Scientist: The target is a STAS domain-containing protein from Planctomycetota: MSDWISGMSQNKQLFEFEVSADTLLLTVNGPFMEFRDSDVRNAYNEAYRLLSQPGARHLLVDFSRLEYFGSTFVGILIRLARKVRQCGGETVLCSLAANMQEMLRTLMLLENTKTDFVMKPFADLPQALAYLQSLPPVS

The starting minibinder is: QSPSLRKELEDLVSEAVRKLRRKGASEELIQRIKNIDTNGMSDQNAINVAKAALIIYDDDDDDDDD

Co-folded model of the target and the binder:
Amino acid sequence: MSDWISGMSQNKQLFEFEVSADTLLLTVNGPFMEFRDSDVRNAYNEAYRLLSQPGARHLLVDFSRLEYFGSTFVGILIRLARKVRQCGGETVLCSLAANMQEMLRTLMLLENTKTDFVMKPFADLPQALAYLQSLPPVS
Amino acid sequence: QSPSLRKELEDLVSEAVRKLRRKGASEELIQRIKNIDTNGMSDQNAINVAKAALIIYDDDDDDDDD
């Protein structure tokens, strides 16, 4: 299976980025055991660069292909969410595995807190996109 | 669950609670971390959460936003 896939283009990047409308979609391709700290830092740098350009204000992170992530990735999520909030955007997450959503909830990262950001979870990508489309446009 | 994982968790929880108090985190968050092993969570997941608790209030001011 995997050997013929290398001969057919299948975007097996650990992190995929797409800007559509005013949203940066970050798709995280697992499994977690393939992530090195440098991969996580490179994802942060690319996401930060894209969020700094006109055209992307919101961050949507799609976890449908990742069942587990560690504290280093939580760190970059927090930093990106803070940047997005400072720029007037929203950070939304979709398709979190139950144990990962429990972790973020335990850390009070999915709730309205005293922090200068919040991450909003949604069951799947269509629901997250519908939420972002419901937000008022900003000029 | 192994005794070494349980000790690692206990040490991480102690460190995280001290740090969260120093950073002024809410008492609710502190209690959640103190009680992390009573939530039905595996020891490995609890360790992951405790490690994350150590960094959620980390000072990232050395980040000059290059």
């Amino acid at each position: 299976m995997s050997d013929w896939i290398s001969g057919m283009s299948q975007n097996k990047q650990l992190f995929e980025f797409e800007v559509s409308a005013d949203t940066l979609l970050l798709t995280v391709n697992g499994p977690f055991m393939e992530f090195r700290d440098s991969d996580v830092r490179n994802a942060y740098n690319e996401a930060y660069r894209l969020l700094s350009q006109p055209g992307a204000r919101h961050l949507l992170v799609d976890f449908s292909r990742l069942e587990y992530f560690g504290s280093t990735f939580v760190g970059i999520l927090i930093r990106l969410a803070r940047k997005v909030r400072q720029c007037g955007g929203e950070t939304v997450l979709c398709s979190l595995a139950a144990n990962m959503q429990e972790m973020l909830r335990t850390l009070m990262l999915l709730e309205n807190t005293k922090t200068d950001f919040v991450m909003k979870p949604f069951a799947d990508l269509p629901q997250a996109l519908a939420y972002l489309q419901s937000l008022p446009p900003v000029s | 669950q192994s005794p070494s994982l349980r000790k690692e968790l206990e040490d991480l929880v102690s460190e995280a609670v001290r740090k969260l108090r120093r950073k002024g985190a809410s008492e609710e968050l502190i209690q959640r971390i103190k009680n992390i092993d009573t939530n039905g969570m595996s020891d490995q997941n609890a360790i992951n959460v405790a490690k994350a608790a150590l960094i959620i209030y980390d000072d990232d001011d050395d980040d000059d936003d290059d």

Colleague: All structures here are models, and the binding effects estimated from them have not been tested experimentally.

Scientist: What does Asn48→Ala do, in the binder's third helix?

Colleague: Computed binding goes down. Asn48 hydrogen-bonds to the target's Tyr68 and the backbone of Phe69 and Ser71, and rests against Gly70. Alanine's methyl group cannot make those bonds and only grazes target Ser71 and Met103, which probably explains the loss.

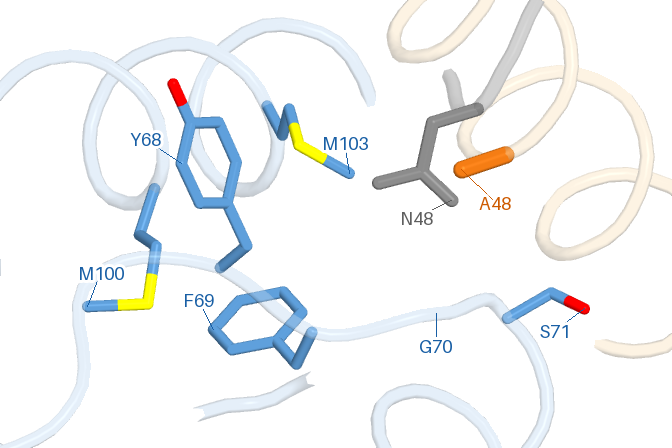
Binder Asn48→Ala, with the old side chain in gray, the new one in orange, and target residues including Tyr68, Phe69 and Ser71 in blue. In every panel, a dashed line is a polar contact in that particular model; some don't hold up in repeat predictions, and the text doesn't count them.

Scientist: And Arg32→Tyr, in the second helix?

Colleague: Predicted binding goes down sharply. Arg32 forms a salt bridge with target Glu111, hydrogen-bonds to the backbone of Arg105, and lies against Thr106 and Met108. Tyrosine lacks its charge and flexibility, a plausible cause, but this design cannot be placed reliably on the target, so its contacts are unknown.

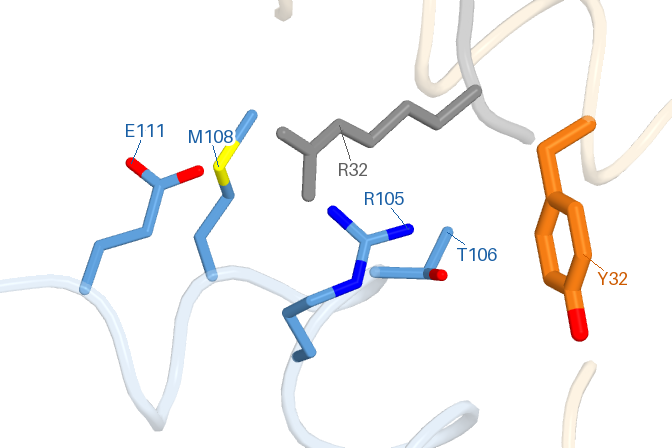
Binder Arg32→Tyr with target Arg105, Thr106, Met108 and Glu111.

Scientist: What about Glu8→Arg/Ser14→Thr/Gln44→Lys?

Colleague: Computed binding goes up, and this design becomes the parent, the one that further changes build on. Positions 8 and 14, in the first helix, have no lasting target contact before or after. In the third helix, Gln44 brushes target Tyr68, and lysine loses that touch. The contacts don't explain the gain, and no single change can be credited.

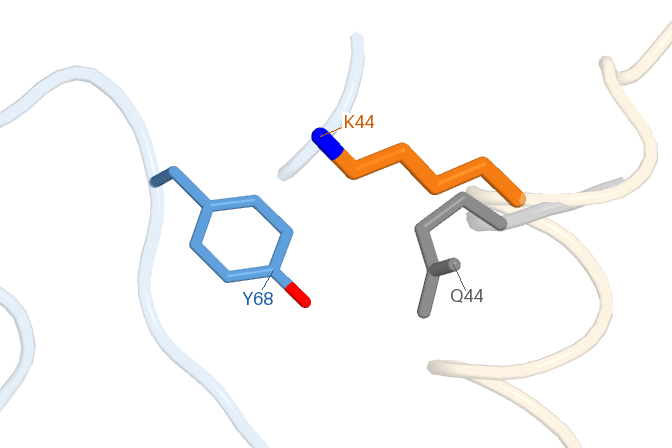
Binder Gln44→Lys with target Tyr68.

Scientist: How does Asn48→Leu/Asp59→Gln/Asp60→Ser compare with that parent?

Colleague: It takes modeled binding down. Leu48 sits against target Tyr68, Gly70, Met100 and Met103, but gives up asparagine's hydrogen bonds. In the binder's tail, Asp59 only skims target Arg79 and Arg82, whereas Gln59 hydrogen-bonds to Arg79 and, through its own backbone, to Arg82. Position 60 gains a faint touch on that same Arg82. The lost bonds at 48 may outweigh these additions, though the changes aren't separated.

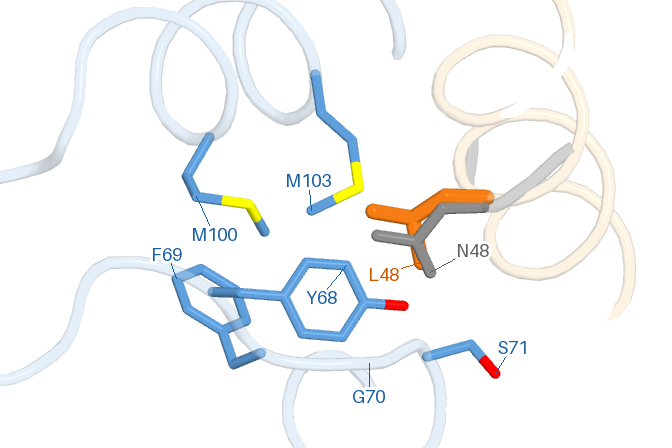
Binder Asn48→Leu with target Tyr68, Gly70, Met100 and Met103.

Scientist: What happens with Arg32→Val/Asn39→His/Asn45→Gly?

Colleague: Computed binding goes far down. Short, uncharged Val32 loses the salt bridge and backbone hydrogen bond, and hardly reaches target Thr106 and Met108. The light contacts of the binder's loop residue Asn39 with target Glu102, and of its third-helix Asn45 with target Asn99, also vanish. Losing arginine is the likeliest cause, given the tyrosine result, although glycine may also loosen the helix.

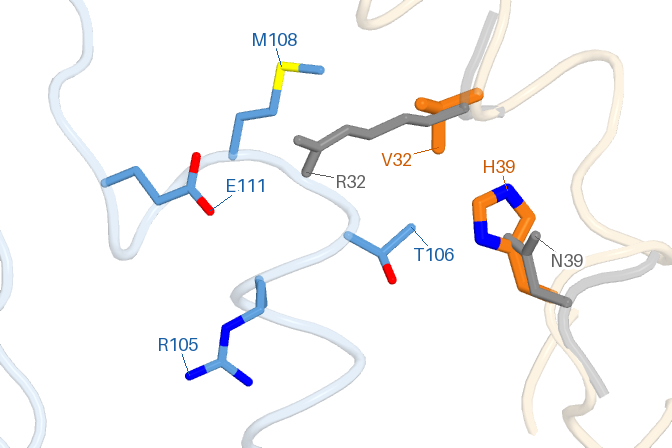
Binder Arg32→Val/Asn39→His with target Arg105, Thr106, Met108 and Glu111.

Scientist: And Ser4→Ala/Asn48→Asp/Val49→Ile?

Colleague: Predicted binding goes down by a wide margin. Asp48 keeps the hydrogen bond to target Tyr68 but loses the one to Phe69's backbone. Next door, Ile49 meets target Met103 and Leu107 as valine does, but no longer Thr106. Position 4, in the first helix, stays out of the interface. New contacts elsewhere, including a hydrogen bond from binder Asn45 to target Tyr68, evidently don't compensate.

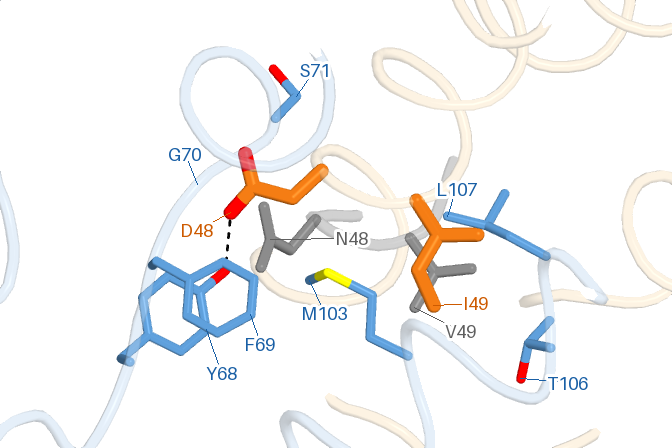
Binder Asn48→Asp/Val49→Ile with target Tyr68, Phe69, Met103 and Leu107.

Scientist: What does Asn48→Asp do alone?

Colleague: Computed binding goes down, though less than with the combination. Again the bond to target Tyr68 survives and the one to Phe69's backbone disappears. Aspartate is about asparagine's size, but its charged carboxylate only accepts hydrogen bonds, while the amide also donates them. This target loop may need that donor.

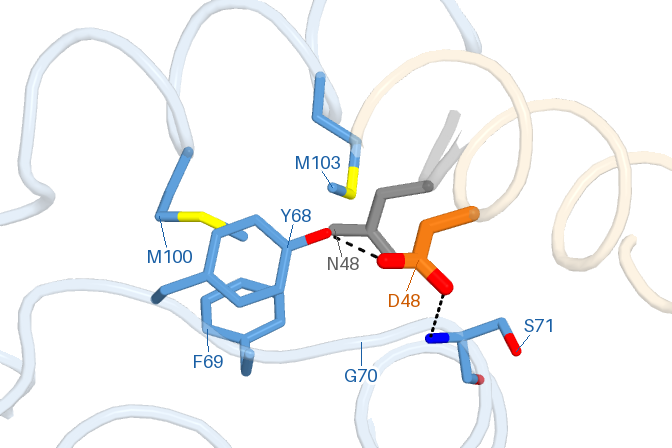
Binder Asn48→Asp with target Tyr68, Phe69, Gly70 and Ser71.

Scientist: How about Asn45→Leu, a helical turn away?

Colleague: That sends computed binding up, and Leu45 joins the parent. Where asparagine only grazes target Asn99, leucine settles against both Asn99 and Tyr68. A nonpolar side chain probably helps by covering the tyrosine ring. Elsewhere, binder Asn48 picks up contact with target Gly70, and binder Asp59 forms a salt bridge with target Arg82.

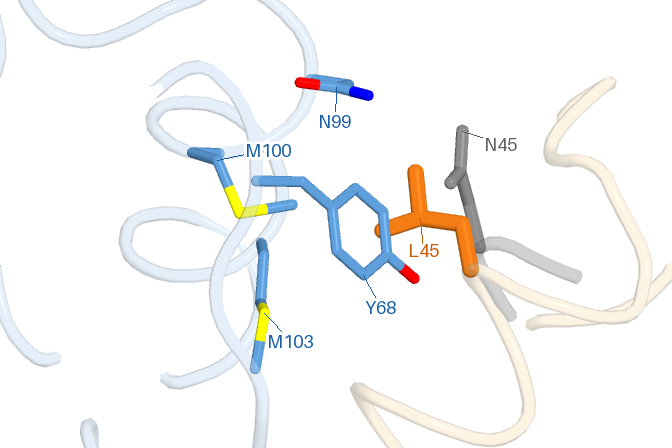
Binder Asn45→Leu with target Tyr68, Asn99, Met100 and Met103.

Scientist: What comes of Leu29→Ala, in the second helix?

Colleague: Modeled binding goes down steeply. Leu29 nestles against target Leu107 and Met108, while alanine manages only a slight touch on Met108, likely leaving this hydrophobic patch poorly covered. Binder Glu28 also loses its contact with target Met108, and the salt bridge from binder Asp59 disappears.

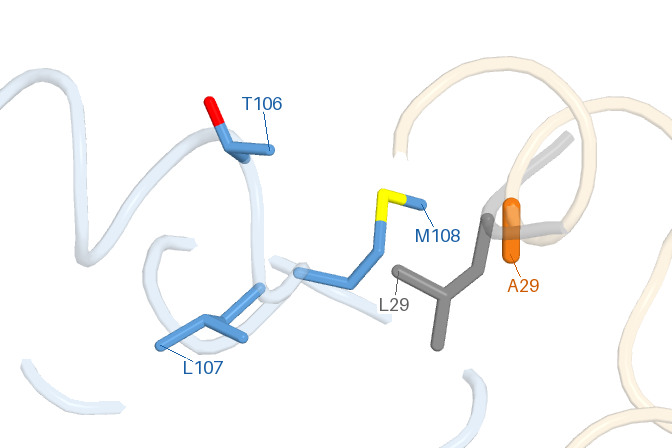
Binder Leu29→Ala with target Thr106, Leu107 and Met108.

Scientist: And Leu20→Met/Asn48→Asp/Val49→Ile?

Colleague: Against the parent, computed binding goes down. Asp48 holds on to target Tyr68 but loses the backbone bonds to Phe69 and Ser71, along with contact with Gly70 and Met103. Ile49 keeps valine's partners, and neither residue at position 20, in the first helix, engages the target. Aspartate is the main suspect, since it is also unfavorable alone.

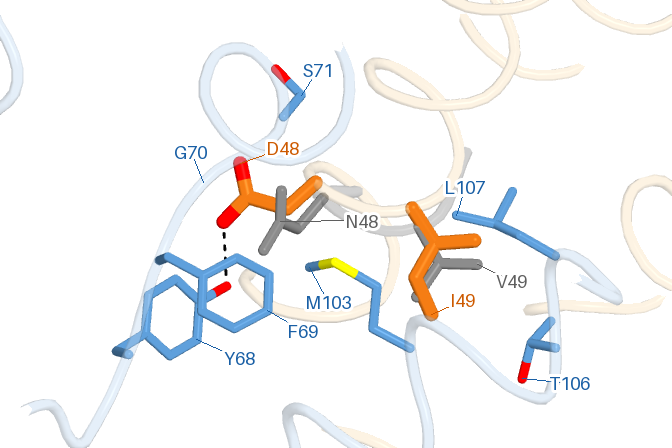
Binder Asn48→Asp/Val49→Ile with target Tyr68, Ser71, Met103 and Leu107.

Scientist: How does Glu28→Arg/Leu29→Val/Tyr57→Phe fare?

Colleague: Its predicted binding goes down a long way. Arg28 removes a negative charge near target Glu111, but touches that residue only weakly and loosens the contact with Met108. Val29 still meets target Met108 but misses Leu107. In the tail, Phe57 drops tyrosine's faint contact with target Lys114. Together with the alanine result, this suggests that position 29 needs leucine's reach, though valine isn't tested alone.

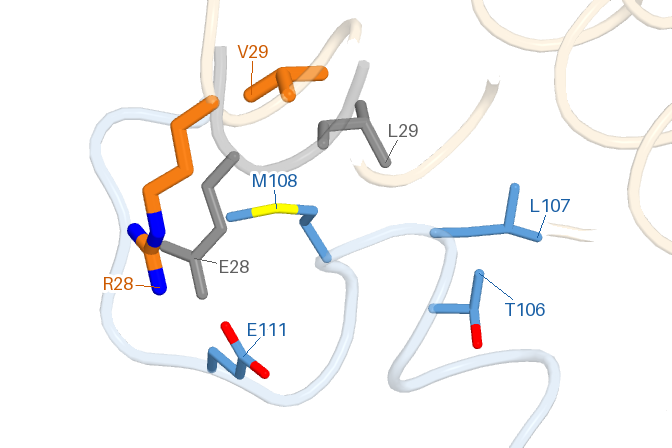
Binder Glu28→Arg/Leu29→Val with target Leu107, Met108 and Glu111.

Scientist: What about Lys19→Arg/Asn48→Asp/Asp60→Pro?

Colleague: Computed binding goes down here. Asp48 again fails to bond to the backbone of target Phe69 and Ser71. Pro60 leans on target Arg79 but cannot keep aspartate's salt bridge to it, and binder Asp59 loses its bridge too. Position 19, in the first helix, has no stable contact either way. The result fits the other Asp48 designs, leaving proline's share uncertain.

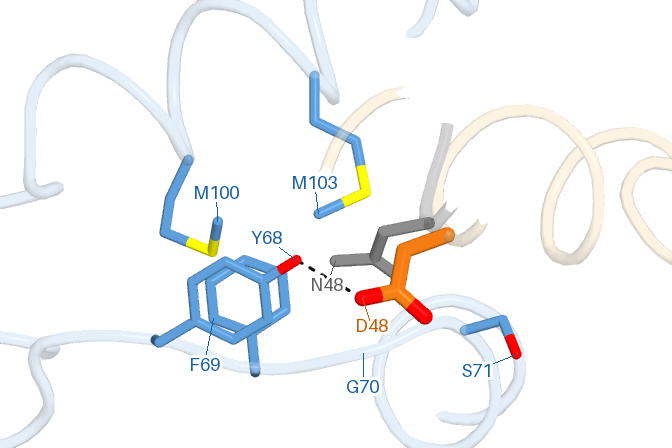
Binder Asn48→Asp with target Tyr68, Phe69, Ser71 and Met103.

Scientist: And Leu29→Arg/Ile55→Val/Asp59→Ser?

Colleague: Modeled binding goes down heavily. Arg29 abandons target Leu107 and Met108, the binder shifts, and its Arg32 loses the bond to target Arg105's backbone. Val55, in the third helix, sits more firmly on target Ser71 than isoleucine does. Ser59 trades the salt bridge with target Arg82 for a hydrogen bond from its own backbone. A charge facing the hydrophobic patch is probably the main problem, although the other changes may contribute.

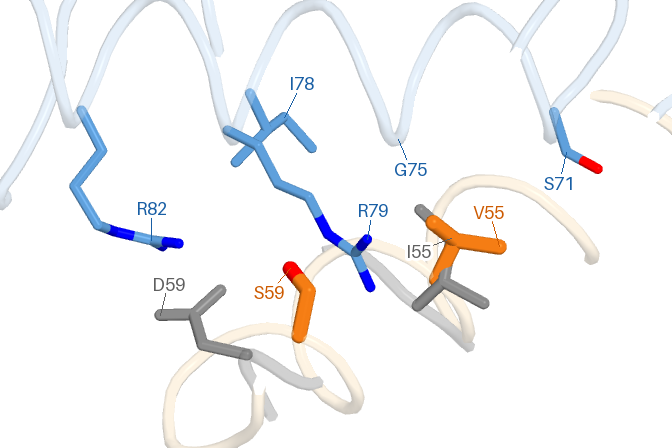
Binder Ile55→Val/Asp59→Ser with target Ser71, Gly75 and Arg82.

Scientist: What does Asp59→Gln do by itself?

Colleague: Computed binding stays about level, so the parent is kept. The salt bridge with target Arg82 gives way to contact with Ile78 and Arg79. The new packing may offset the lost charge pair, or neither may matter much.

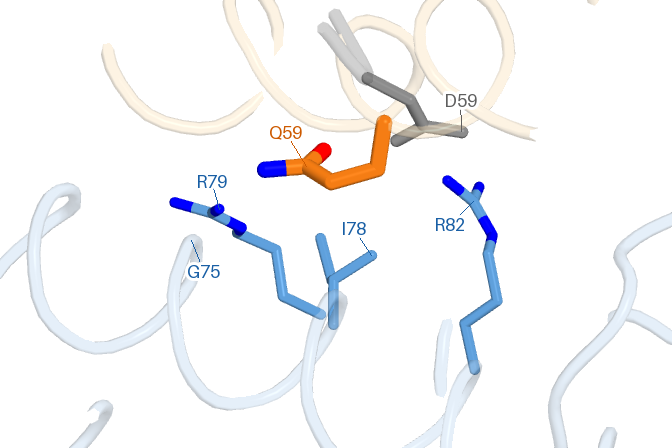
Binder Asp59→Gln with target Ile78, Arg79 and Arg82.

Scientist: How about Asn48→His?

Colleague: With histidine, predicted binding goes down. It still touches and hydrogen-bonds to target Tyr68, but loses Gly70, Met103 and the backbone bonds to Phe69 and Ser71. Binder Ala52 also parts from target Val74. The bulkier ring can donate a hydrogen bond, but apparently cannot match the amide's geometry.

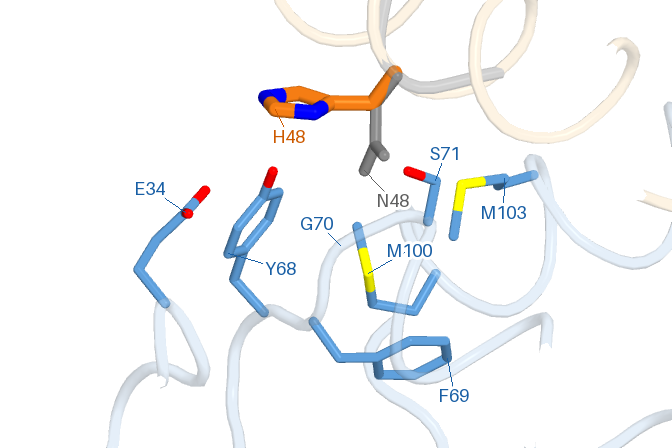
Binder Asn48→His with target Tyr68, Phe69, Gly70 and Ser71.

Scientist: And Asp66→Asn, at the tip of the tail?

Colleague: Computed binding is essentially unchanged, and the parent stays. Neither side chain has a lasting target contact, so this charge seems to matter little.

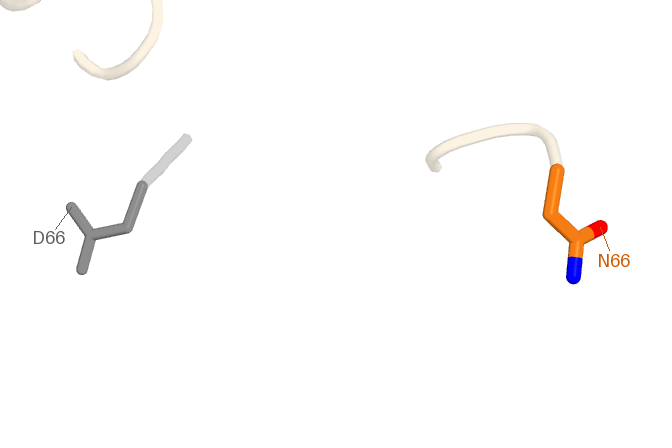
Binder Asp66→Asn, with the old binder laid onto the new pose and no target residue near enough to draw.

Scientist: Which design comes out best overall?

Colleague: The one carrying Glu8→Arg/Ser14→Thr/Gln44→Lys/Asn45→Leu. Its computed binding is far above the starting design's, and its interface is modeled with confidence.

Its sequence is: QSPSLRKRLEDLVTEAVRKLRRKGASEELIQRIKNIDTNGMSDKLAINVAKAALIIYDDDDDDDDD

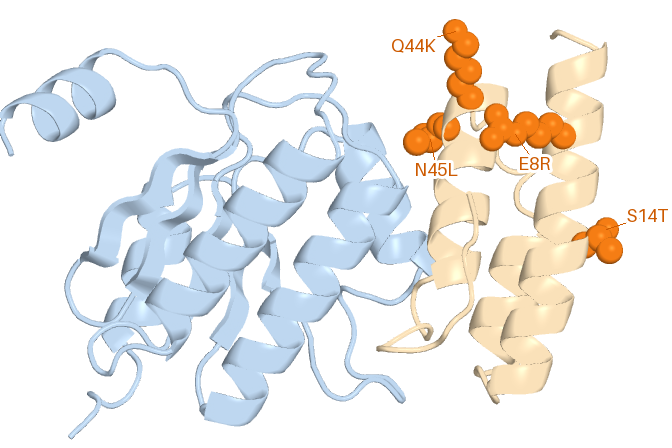
The whole final complex, with the target in pale blue, the binder in pale orange, and side chains that differ from the start as orange spheres.

Scientist: So what does this target want from a binder?

Colleague: On the binder's second helix, the predictions favor leucine at 29, covering target Leu107 and Met108, and arginine at 32, pairing with target Glu111 and bonding to Arg105's backbone. On the third helix, they favor asparagine at 48, whose small amide bonds to target Tyr68 and the neighboring backbone, and leucine at 45, against target Tyr68 and Asn99.

Binder Val49, Ala52 and Ile56 extend the nonpolar contact across target Met103, Leu107, Val74 and Ile78, though none is changed alone. Binder Asp59 and Asp60 pair with target Arg82 and Arg79, but glutamine serves about as well at 59.

The predictions argue against shortening or charging position 29, giving up arginine at 32, or replacing Asn48 with alanine, leucine, aspartate or histidine. Designs that do so have lower computed binding even when they gain contacts elsewhere.